A lone histidine, set between two glycines at the start of a strand, marks the site considered here on a YlxR domain-containing protein from Bacillota. The rest of the site is rich in arginine and includes a helix bearing hydrophobic side chains. The binder is a nanobody (VHH) of 126 residues.

Target sequence: MKKIPMRMCVVTRERYPKMELLRIVKTSDGIVVDKTGKVNGHGCYIKRDIEVLNKARKNKILNRIFECDIDESIYEEIEKNID

Starting nanobody: QVQLVETGGGLVQPGGSLRLSCTASGFTSGFLSMNWVRQAPGKGLEWLSGIDTIFGSTYYADSVKGRFTISRDNAKNTLYLQMNSLQPDDTAVYFCAKSSDLNAGGLDLDDDETYWGQGTQVTVSS

The predicted pose of the binder on its target:
């Protein structure tokens, strides 16, 4: 029986099943939301939760991790993937 | 391309200490998390400790908490594991594992984003 992969949400700093998280990746071409898990680059995970997303935006957590400004379109894309 | 090299293993008596080092060679795109893992003879991989490069937080498995200390030297791009109060059941191959993803407090061993070193043998025996 395979164990469910776990990852840490960078906002809550708690670990969750990988399927409950979105991977955000800085690539050579910019920052993308990685829905496949196969995008190459420096990644982090964020819980699929609107309050978590709002906290990430307010506290500039992604800006710190990726060391750059985060286009609003990235936050909009994350929001589209929250149920 | 990216090579991780562990050093500092060896034979030590019970109660002794060792300091392991892990140095990256070749071009690195940067690692956001760094870990120590071991494999005892005939056993699976056991995650021991981790450190993230963004928040500076350190994490330890209960089995080594208080005895092992993870640290890094940013200037030398080197990860360390100080191991004190070693006992025979600490005998294992010790691996450095670094990831391009920020993931702390544990390491999933099937993570394709993780780079592994070759391991260094630690033997604790009288």
């Amino acid at each position: 029986m395979k164990k469910i992969p776990m990852r840490m949400c960078v906002v809550t700093r708690e670990r969750y099943p990988k399927m409950e998280l979105l991977r955000i990746v800085k690539t050579s071409d910019g920052i993308v939301v990685d829905k496949t898990g196969k995008v190459n680059g420096h990644g982090c995970y964020i819980k699929r939760d609107i309050e978590v997303l709002n906290k990430a935006r307010k506290n500039k957590i992604l800006n710190r991790i990726f060391e750059c400004d985060i286009d609003e379109s990235i936050y909009e894309e994350i929001e589209k993937n929250i149920d | 391309q990216v090579q991780l090299v562990e050093t500092g293993g060896g034979l030590v008596q019970p109660g002794g200490s060792l300091r392991l080092s892990c140095t990256a060679s070749g071009f690195t795109s940067g690692f956001l998390s760094m870990n120590w893992v071991r494999q005892a003879p005939g056993k699976g991989l056991e995650w021991l400790s981790g450190i993230d490069t963004i928040f500076g937080s350190t994490y330890y498995a209960d089995s080594v908490k208080g005895r092992f200390t993870i640290s890094r030297d940013n200037a030398k791009n080197t990860l360390y594991l100080q191991m004190n109060s070693l006992q025979p059941d600490d005998t294992a191959v010790y691996f450095c594992a670094k990831s391009s993803d920020l993931n702390a407090g544990g390491l999933d061993l099937d993570d394709d984003e993780t780079y592994w070193g070759q391991g260094t043998q630690v033997t604790v025996s009288s």

Numbering runs sequentially along each chain and follows no antibody scheme. In the starting complex, CDR1 of the nanobody meets the target's His42, CDR2 lies against Arg13, Arg64 and Ile65, and CDR3 pairs its backbone with Gly43 while reaching Arg7 and Arg23 with acidic side chains. Each trial mutates the best design so far, called the template, and is compared with it. All structures and changes in binding are computational predictions, and none has been confirmed by measurement.

In trial 1, Ile54Val + Asp108Phe + Glu113Asn is predicted to strengthen the association relative to the starting design. Val54 keeps the isoleucine's backbone hydrogen bond to the target's Arg64 and its packing against Arg64 and Ile65. Phe108 and Asn113 give up salt bridges to the target's Arg7 and Arg23, respectively, and make only glancing contact. Elsewhere, the binder's Leu32 settles against His42, and its Asn103 loses a hydrogen bond to Arg15. These contacts do not readily explain the gain. The variant becomes the template.

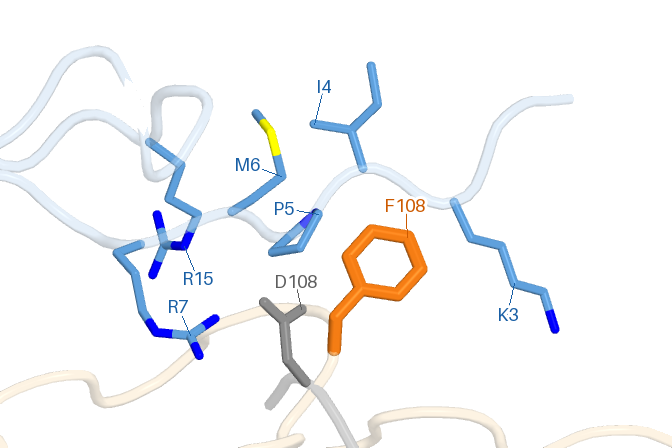
Asp108Phe near the target's Pro5, Met6 and Arg7, with the old side chain in gray, the new one in orange and target residues in blue. In every panel, a dashed line is a polar contact in that particular model; only those that persist from model to model count as bonds in the text.

For Gly30Arg, in trial 2, predicted binding is higher. The glycine offers only a backbone hydrogen bond to the target's His42. Arginine retains it, lies against His42 and Glu67, hydrogen-bonds to the backbone of Ile65 and forms a salt bridge with Glu67. A long cationic side chain appears well suited to this acidic spot in an otherwise basic site, and Arg30 is carried forward.

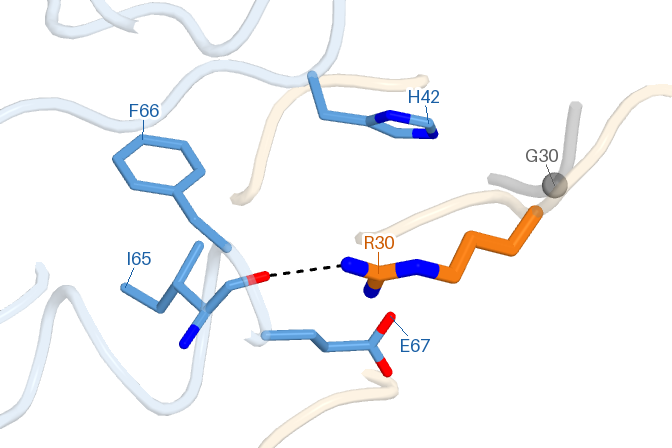
Gly30Arg beside the target's His42, Ile65, Phe66 and Glu67.

With Phe55Gly + Ser57Gly + Leu102Phe in place in trial 3, modelled binding is far weaker than for the template. In the template, Phe55 covers the target's Arg64 and Ile65, Ser57 grazes Arg13, and Leu102 rests against Val10 and Ile65. The variant cannot be placed reliably on the target. Lost aromatic packing, a looser CDR2 and crowding at position 102 are all possible causes.

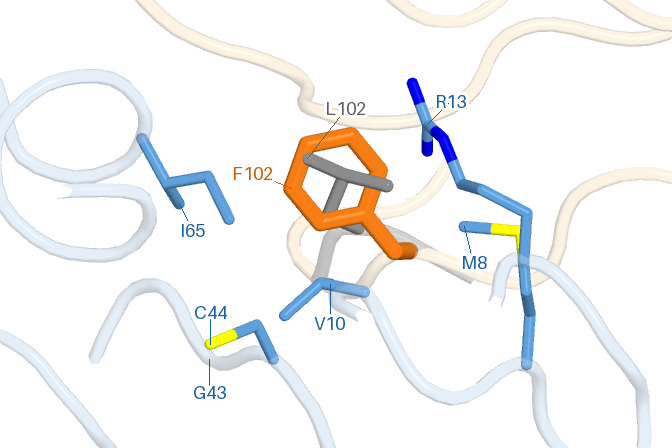
Leu102Phe among the target's Val10, Gly43, Cys44 and Ile65.

The Phe55Gly + Asn103Gly + Asn113Asp combination of trial 4 greatly hurts predicted binding. It removes the ring that lies on the target's helix and the asparagine that contacts Arg7 and the backbone of Met8, whereas Asn113 has little contact to lose. No dependable complex emerges, so blaming the two glycines remains an inference.

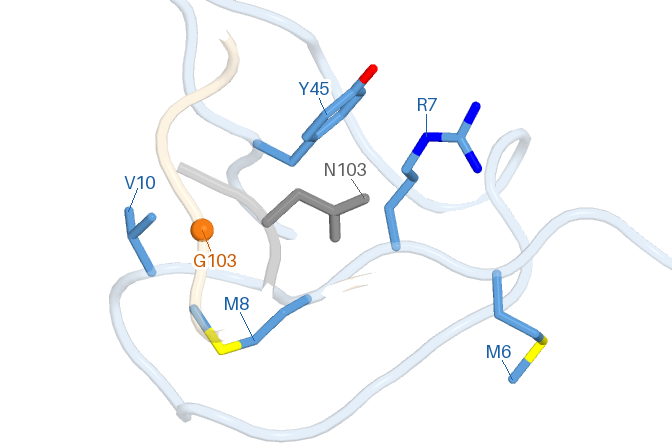
Asn103Gly near the target's Met6, Arg7 and Met8, with the variant laid onto the template's pose.

After Arg30Asn + Val54Leu + Leu102Phe, in trial 5, computed binding is sharply reduced. All three original residues touch the target's Ile65, and Arg30 also pairs with Glu67. The new contacts are unknown because the binding mode is uncertain. Leu102Phe is shared with trial 3, which raises the suspicion that a ring fits poorly there, although neither trial isolates it.

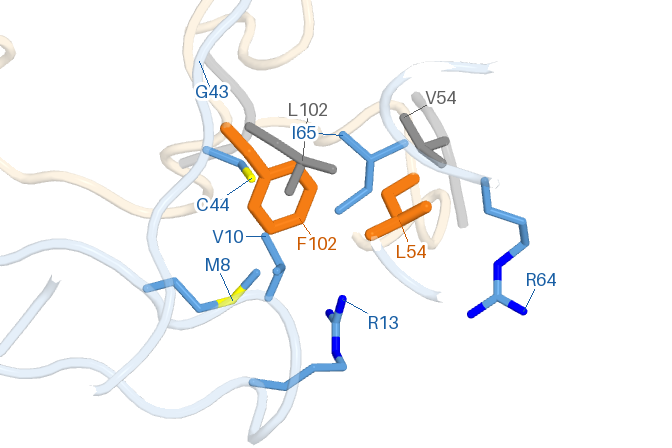
Leu102Phe and Val54Leu near the target's Val10, Arg64 and Ile65.

Checked in silico in trial 6, Asn113Gln looks like a wash. Asparagine only brushes the target's Arg23 and Val39, while the longer glutamine lies against Arg23 and hydrogen-bonds to Asn40. The cost of ordering and desolvating a flexible polar side chain may offset these additions. The template keeps Asn113.

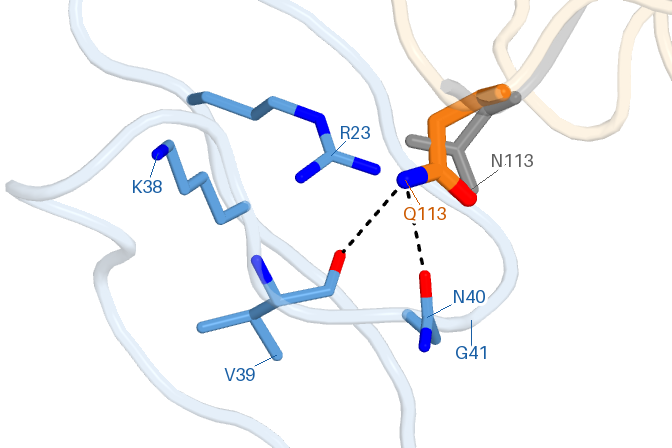
Asn113Gln beside the target's Arg23, Val39 and Asn40.

Relative to the template, Arg30Tyr in trial 7 weakens the predicted association. Tyrosine preserves the backbone hydrogen bond and packing with the target's His42, but loses the contacts with Glu67 and the hydrogen bond to the Ile65 backbone. Taken with trial 2, this suggests that arginine's charge and hydrogen bonding supply something that bulk against the histidine cannot.

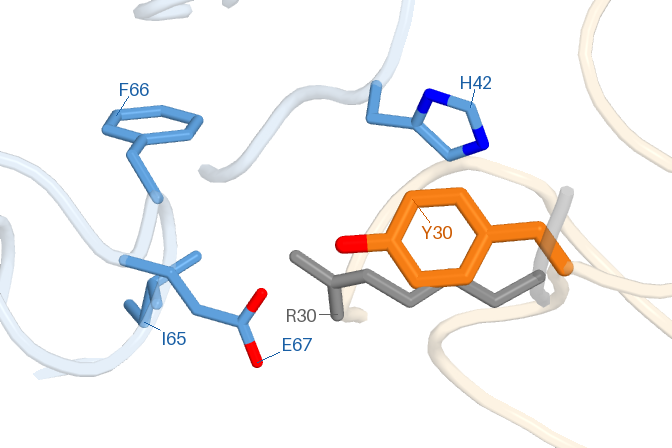
Arg30Tyr beside the target's His42, Ile65 and Glu67.

For Leu32Ile + Phe55Gly + Asn113Asp, in trial 8, expected binding is much lower. The template sets Leu32 against the target's His42 and Phe55 against Arg64 and Ile65, but the variant yields no trustworthy structure for comparison. Phe55Gly has now accompanied three large losses, which implicates the missing ring without proving it responsible.

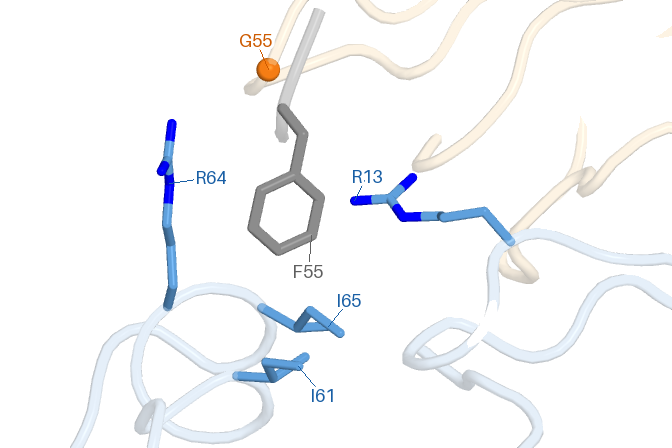
Phe55Gly near the target's Arg13, Ile61, Arg64 and Ile65, with the variant laid onto the template's pose.

With Leu102Thr + Asn103Glu + Ala104Phe in trial 9, predicted binding is far weaker than for the template. These consecutive CDR3 residues normally contact the target's Val10, Ile65, Gly43, Arg7 and Met8, and the model finds no convincing arrangement for their replacements. Threonine offers less hydrophobic surface, glutamate lacks asparagine's side-chain hydrogen-bond donor, and phenylalanine needs much more room. Any of these could disturb the loop.

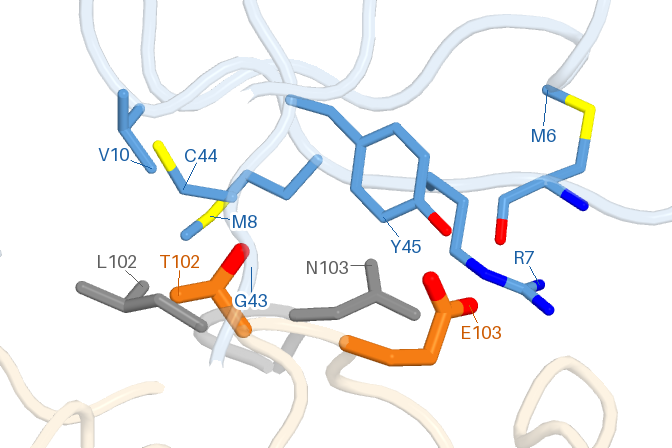
Leu102Thr and Asn103Glu near the target's Arg7, Met8, Val10 and Gly43.

The Leu32Gln + Phe55Leu + Asp110Lys combination of trial 10 severely hurts computed binding. Gln32 does not hold the leucine's contact with the target's His42, and Leu55 meets Val10 instead of Arg64 and Ile65. Position 110 has no persistent contact before or after. The binder's Arg30 also leaves His42, and its Asp52 loses a salt bridge to Arg13. New CDR3 packing against Cys44 and Tyr45 apparently cannot compensate for the disruption of the other two loops.

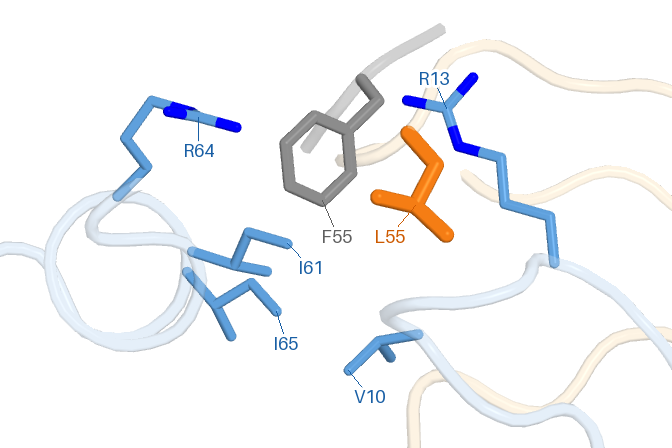
Phe55Leu among the target's Val10, Arg13, Arg64 and Ile65.

After Gly105Glu, in trial 11, predicted binding is reduced. Glycine scarcely reaches the target's Arg15, whereas glutamate lies against it and forms a salt bridge, so the contacts do not account for the result. The loop may need glycine's backbone freedom, or the ion pair may not repay its desolvation cost. Gly105 stays.

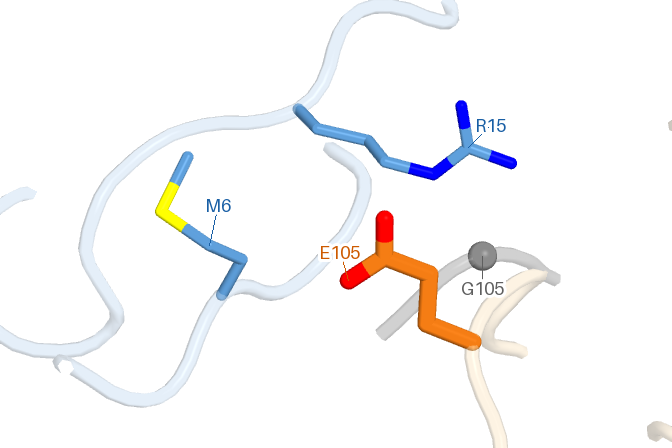
Gly105Glu beside the target's Met6 and Arg15.

Modelled in trial 12, Arg30Asn + Leu32Pro + Asn103Gly looks like a major downgrade. It replaces both CDR1 side chains that rest on the target's His42, removes the charge that pairs with Glu67, and deletes the amide bonded to the Met8 backbone. Proline might also distort CDR1. Without a reliable bound structure, these effects cannot be examined further.

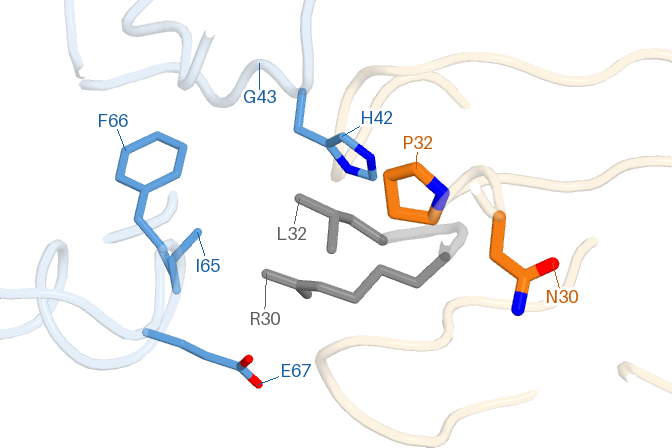
Arg30Asn and Leu32Pro near the target's His42, Ile65 and Glu67.

Relative to the template, Asp112Pro in trial 13 strengthens the predicted association. Aspartate grazes the target's Lys38 and proline grazes Gly37, so direct contact explains little. Proline restricts the backbone and may help hold CDR3 in a shape suited to the site. Pro112 joins the template.

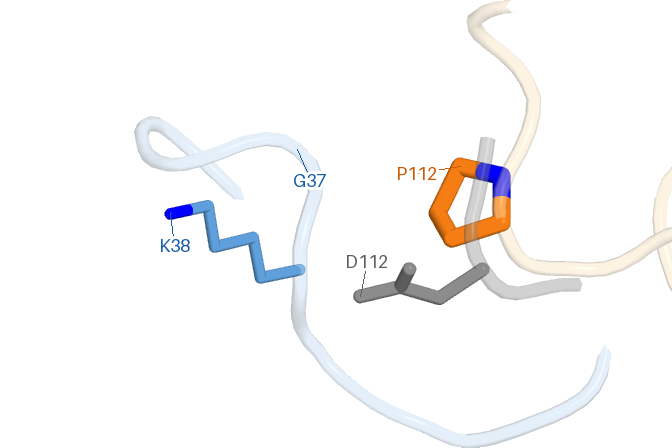
Asp112Pro beside the target's Gly37 and Lys38.

For Arg30Lys + Leu32His + Val54Tyr, in trial 14, computed binding is far lower. Neither Lys30 nor His32 maintains contact with the target, so their predecessors' hold on His42 and Glu67 is gone even though position 30 remains positive. Tyr54 touches Ile65 but no longer Arg64, and the binder's Phe55 shifts from those residues to Met8. The binder's Asp101 gains contact with Tyr45, evidently without making up the difference.

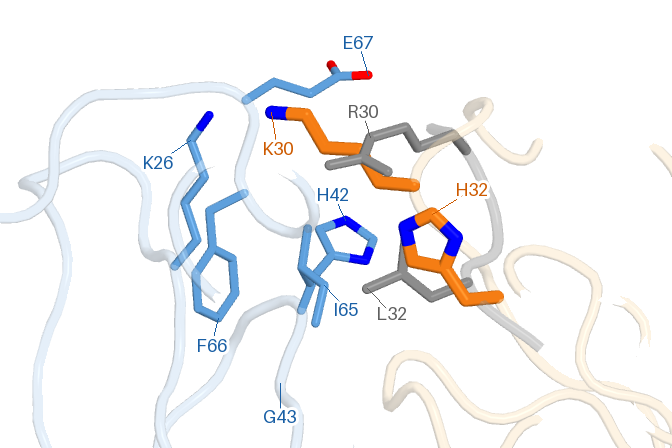
Arg30Lys and Leu32His near the target's Lys26, His42 and Glu67.

With Asn103Gly alone in trial 15, modelled binding is weaker than for the template. The hydrogen bond to the backbone of the target's Met8 gives way to a faint contact. The binder's Phe108 also comes off Met6, although its Ser100 gains packing against His42. The asparagine thus appears to help anchor CDR3, and its removal may explain part of the larger losses in trials 4 and 12.

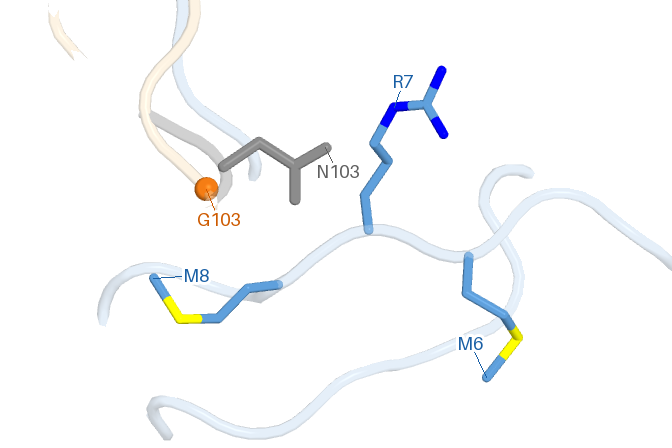
Asn103Gly beside the target's Met6, Arg7 and Met8.

The Phe55Ser + Ser57Asn + Phe108Trp combination of trial 16 badly hurts predicted binding. In this template, Phe55 spans the target's Arg13, Ile61, Arg64 and Ile65, and Ser57 hydrogen-bonds to Arg13. Their replacements merely skim Arg13, and the binder's Val54 loses its backbone bond to Arg64. Trp108 adds Pro5 to the existing packing against Met6 and Arg7, while a salt bridge to Arg7 passes from the binder's Asp110 to Asp111. The losses in CDR2 are the likelier cause.

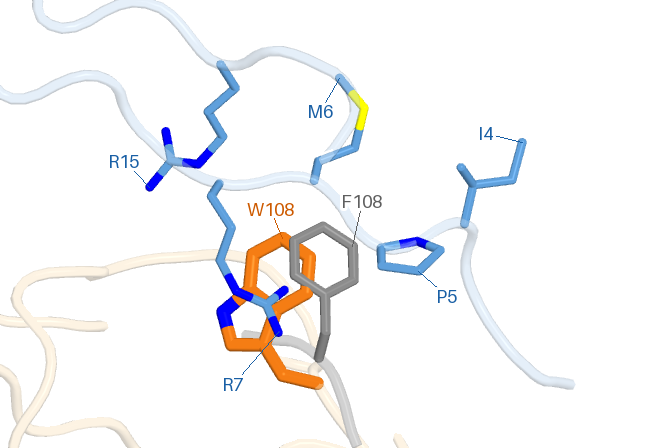
Phe108Trp beside the target's Pro5, Met6 and Arg7.

After Pro112Ser, in trial 17, expected binding is reduced. One marginal contact, with the target's Gly37, is exchanged for another, with Asn40. Further along the binder's loop, however, Phe108 loses its packing with Met6 and Asp110 its salt bridge to Arg7. Proline now outranks both aspartate and serine, consistent with an effect on loop shape, and it is retained.

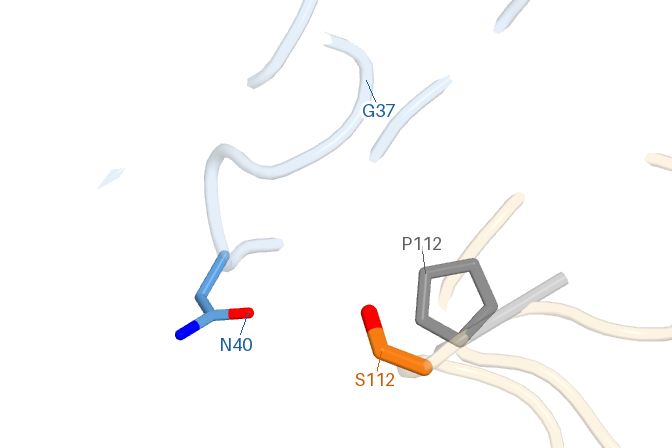
Pro112Ser beside the target's Gly37 and Asn40.

Assessed computationally in trial 18, Leu32Arg + Leu102Ile + Asp110Leu looks like a steep downgrade. In the template, Leu32 lies on the target's His42, Leu102 meets Val10 and Ile65, and Asp110 pairs with Arg7 and Lys18. The variant's position on the target is unresolved. Added charge beside the histidine, a β-branched residue at position 102 and the lost ion pairs could each contribute.

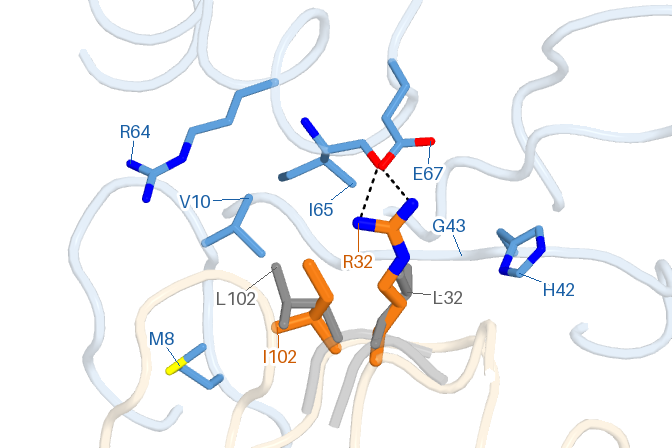
Leu102Ile and Leu32Arg near the target's Val10, His42, Gly43 and Ile65.

Relative to the template, Ala104Pro + Phe108Asp + Asn113Asp in trial 19 strengthens the predicted association. Pro104 sits against the target's Met8, which alanine hardly reaches. Asp108 trades packing with Met6 and Arg7 for the salt bridge to Arg7 seen in the starting design, while the binder's Asp110 loses its own bridge to that arginine. Asp113 turns a light contact with Arg23 into a salt bridge. Better packing and charge pairing probably share the credit, and the result suggests that Asn113Asp is not the main fault in trials 4 and 8. All three mutations are kept.

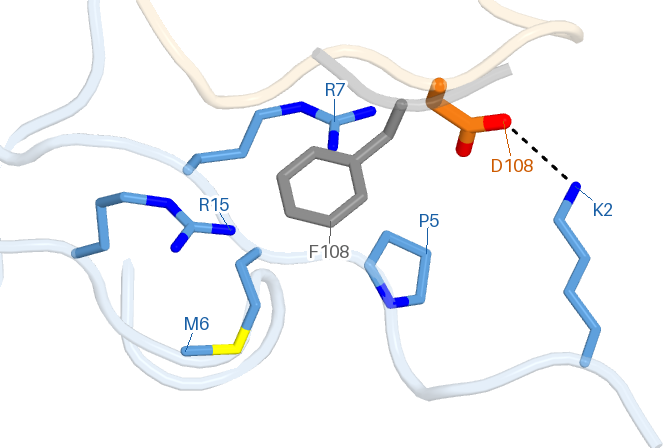
Phe108Asp near the target's Pro5, Met6, Arg7 and Arg15.

The variant from trial 19 ranks highest in the series, with a confidently modelled interface and far better predicted binding than the starting nanobody. It differs from the start by Gly30Arg + Ile54Val + Ala104Pro + Asp112Pro + Glu113Asp.

Final nanobody: QVQLVETGGGLVQPGGSLRLSCTASGFTSRFLSMNWVRQAPGKGLEWLSGIDTVFGSTYYADSVKGRFTISRDNAKNTLYLQMNSLQPDDTAVYFCAKSSDLNPGGLDLDDPDTYWGQGTQVTVSS

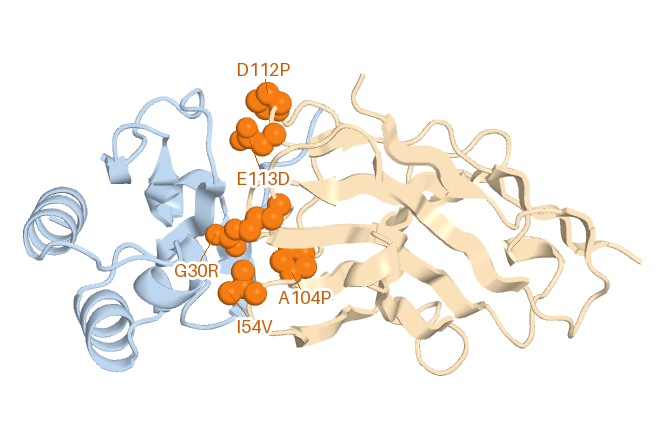
The whole final complex, with the target in pale blue, the binder in pale orange and the side chains that differ from the start as orange spheres.

The predictions favor a binder that engages this target with all three loops. In CDR1, they favor arginine at position 30, reaching from the target's His42 to Glu67, with Leu32 alongside on the histidine. In CDR2, a compact aliphatic residue at 54 and phenylalanine at 55 cover the target's helix around Ile61, Arg64 and Ile65, while Asp52 and Tyr59, never varied here, hold Arg13. In CDR3, residues 100 to 102 hydrogen-bond to the target's backbone at Gly43, Leu102 fits against Val10 and Ile65, and Asn103 bonds to the Met8 backbone. Aspartates at 101 and 113 meet the target's Arg23 and another at 108 meets Arg7, with proline at 104 for packing and at 112 probably for loop shape.

The predictions disfavor tyrosine or glycine at binder position 30, glycine at 103, glutamate at 105, and serine or aspartate at 112. Every variant that replaces Leu32, Phe55 or Leu102 ranks far lower, though always in company with other mutations, so these residues are best left in place. An added contact is not sufficient by itself, even a salt bridge to one of the target's many arginines: the best-ranked design pairs charges while keeping its hydrophobic contacts and backbone hydrogen bonds intact.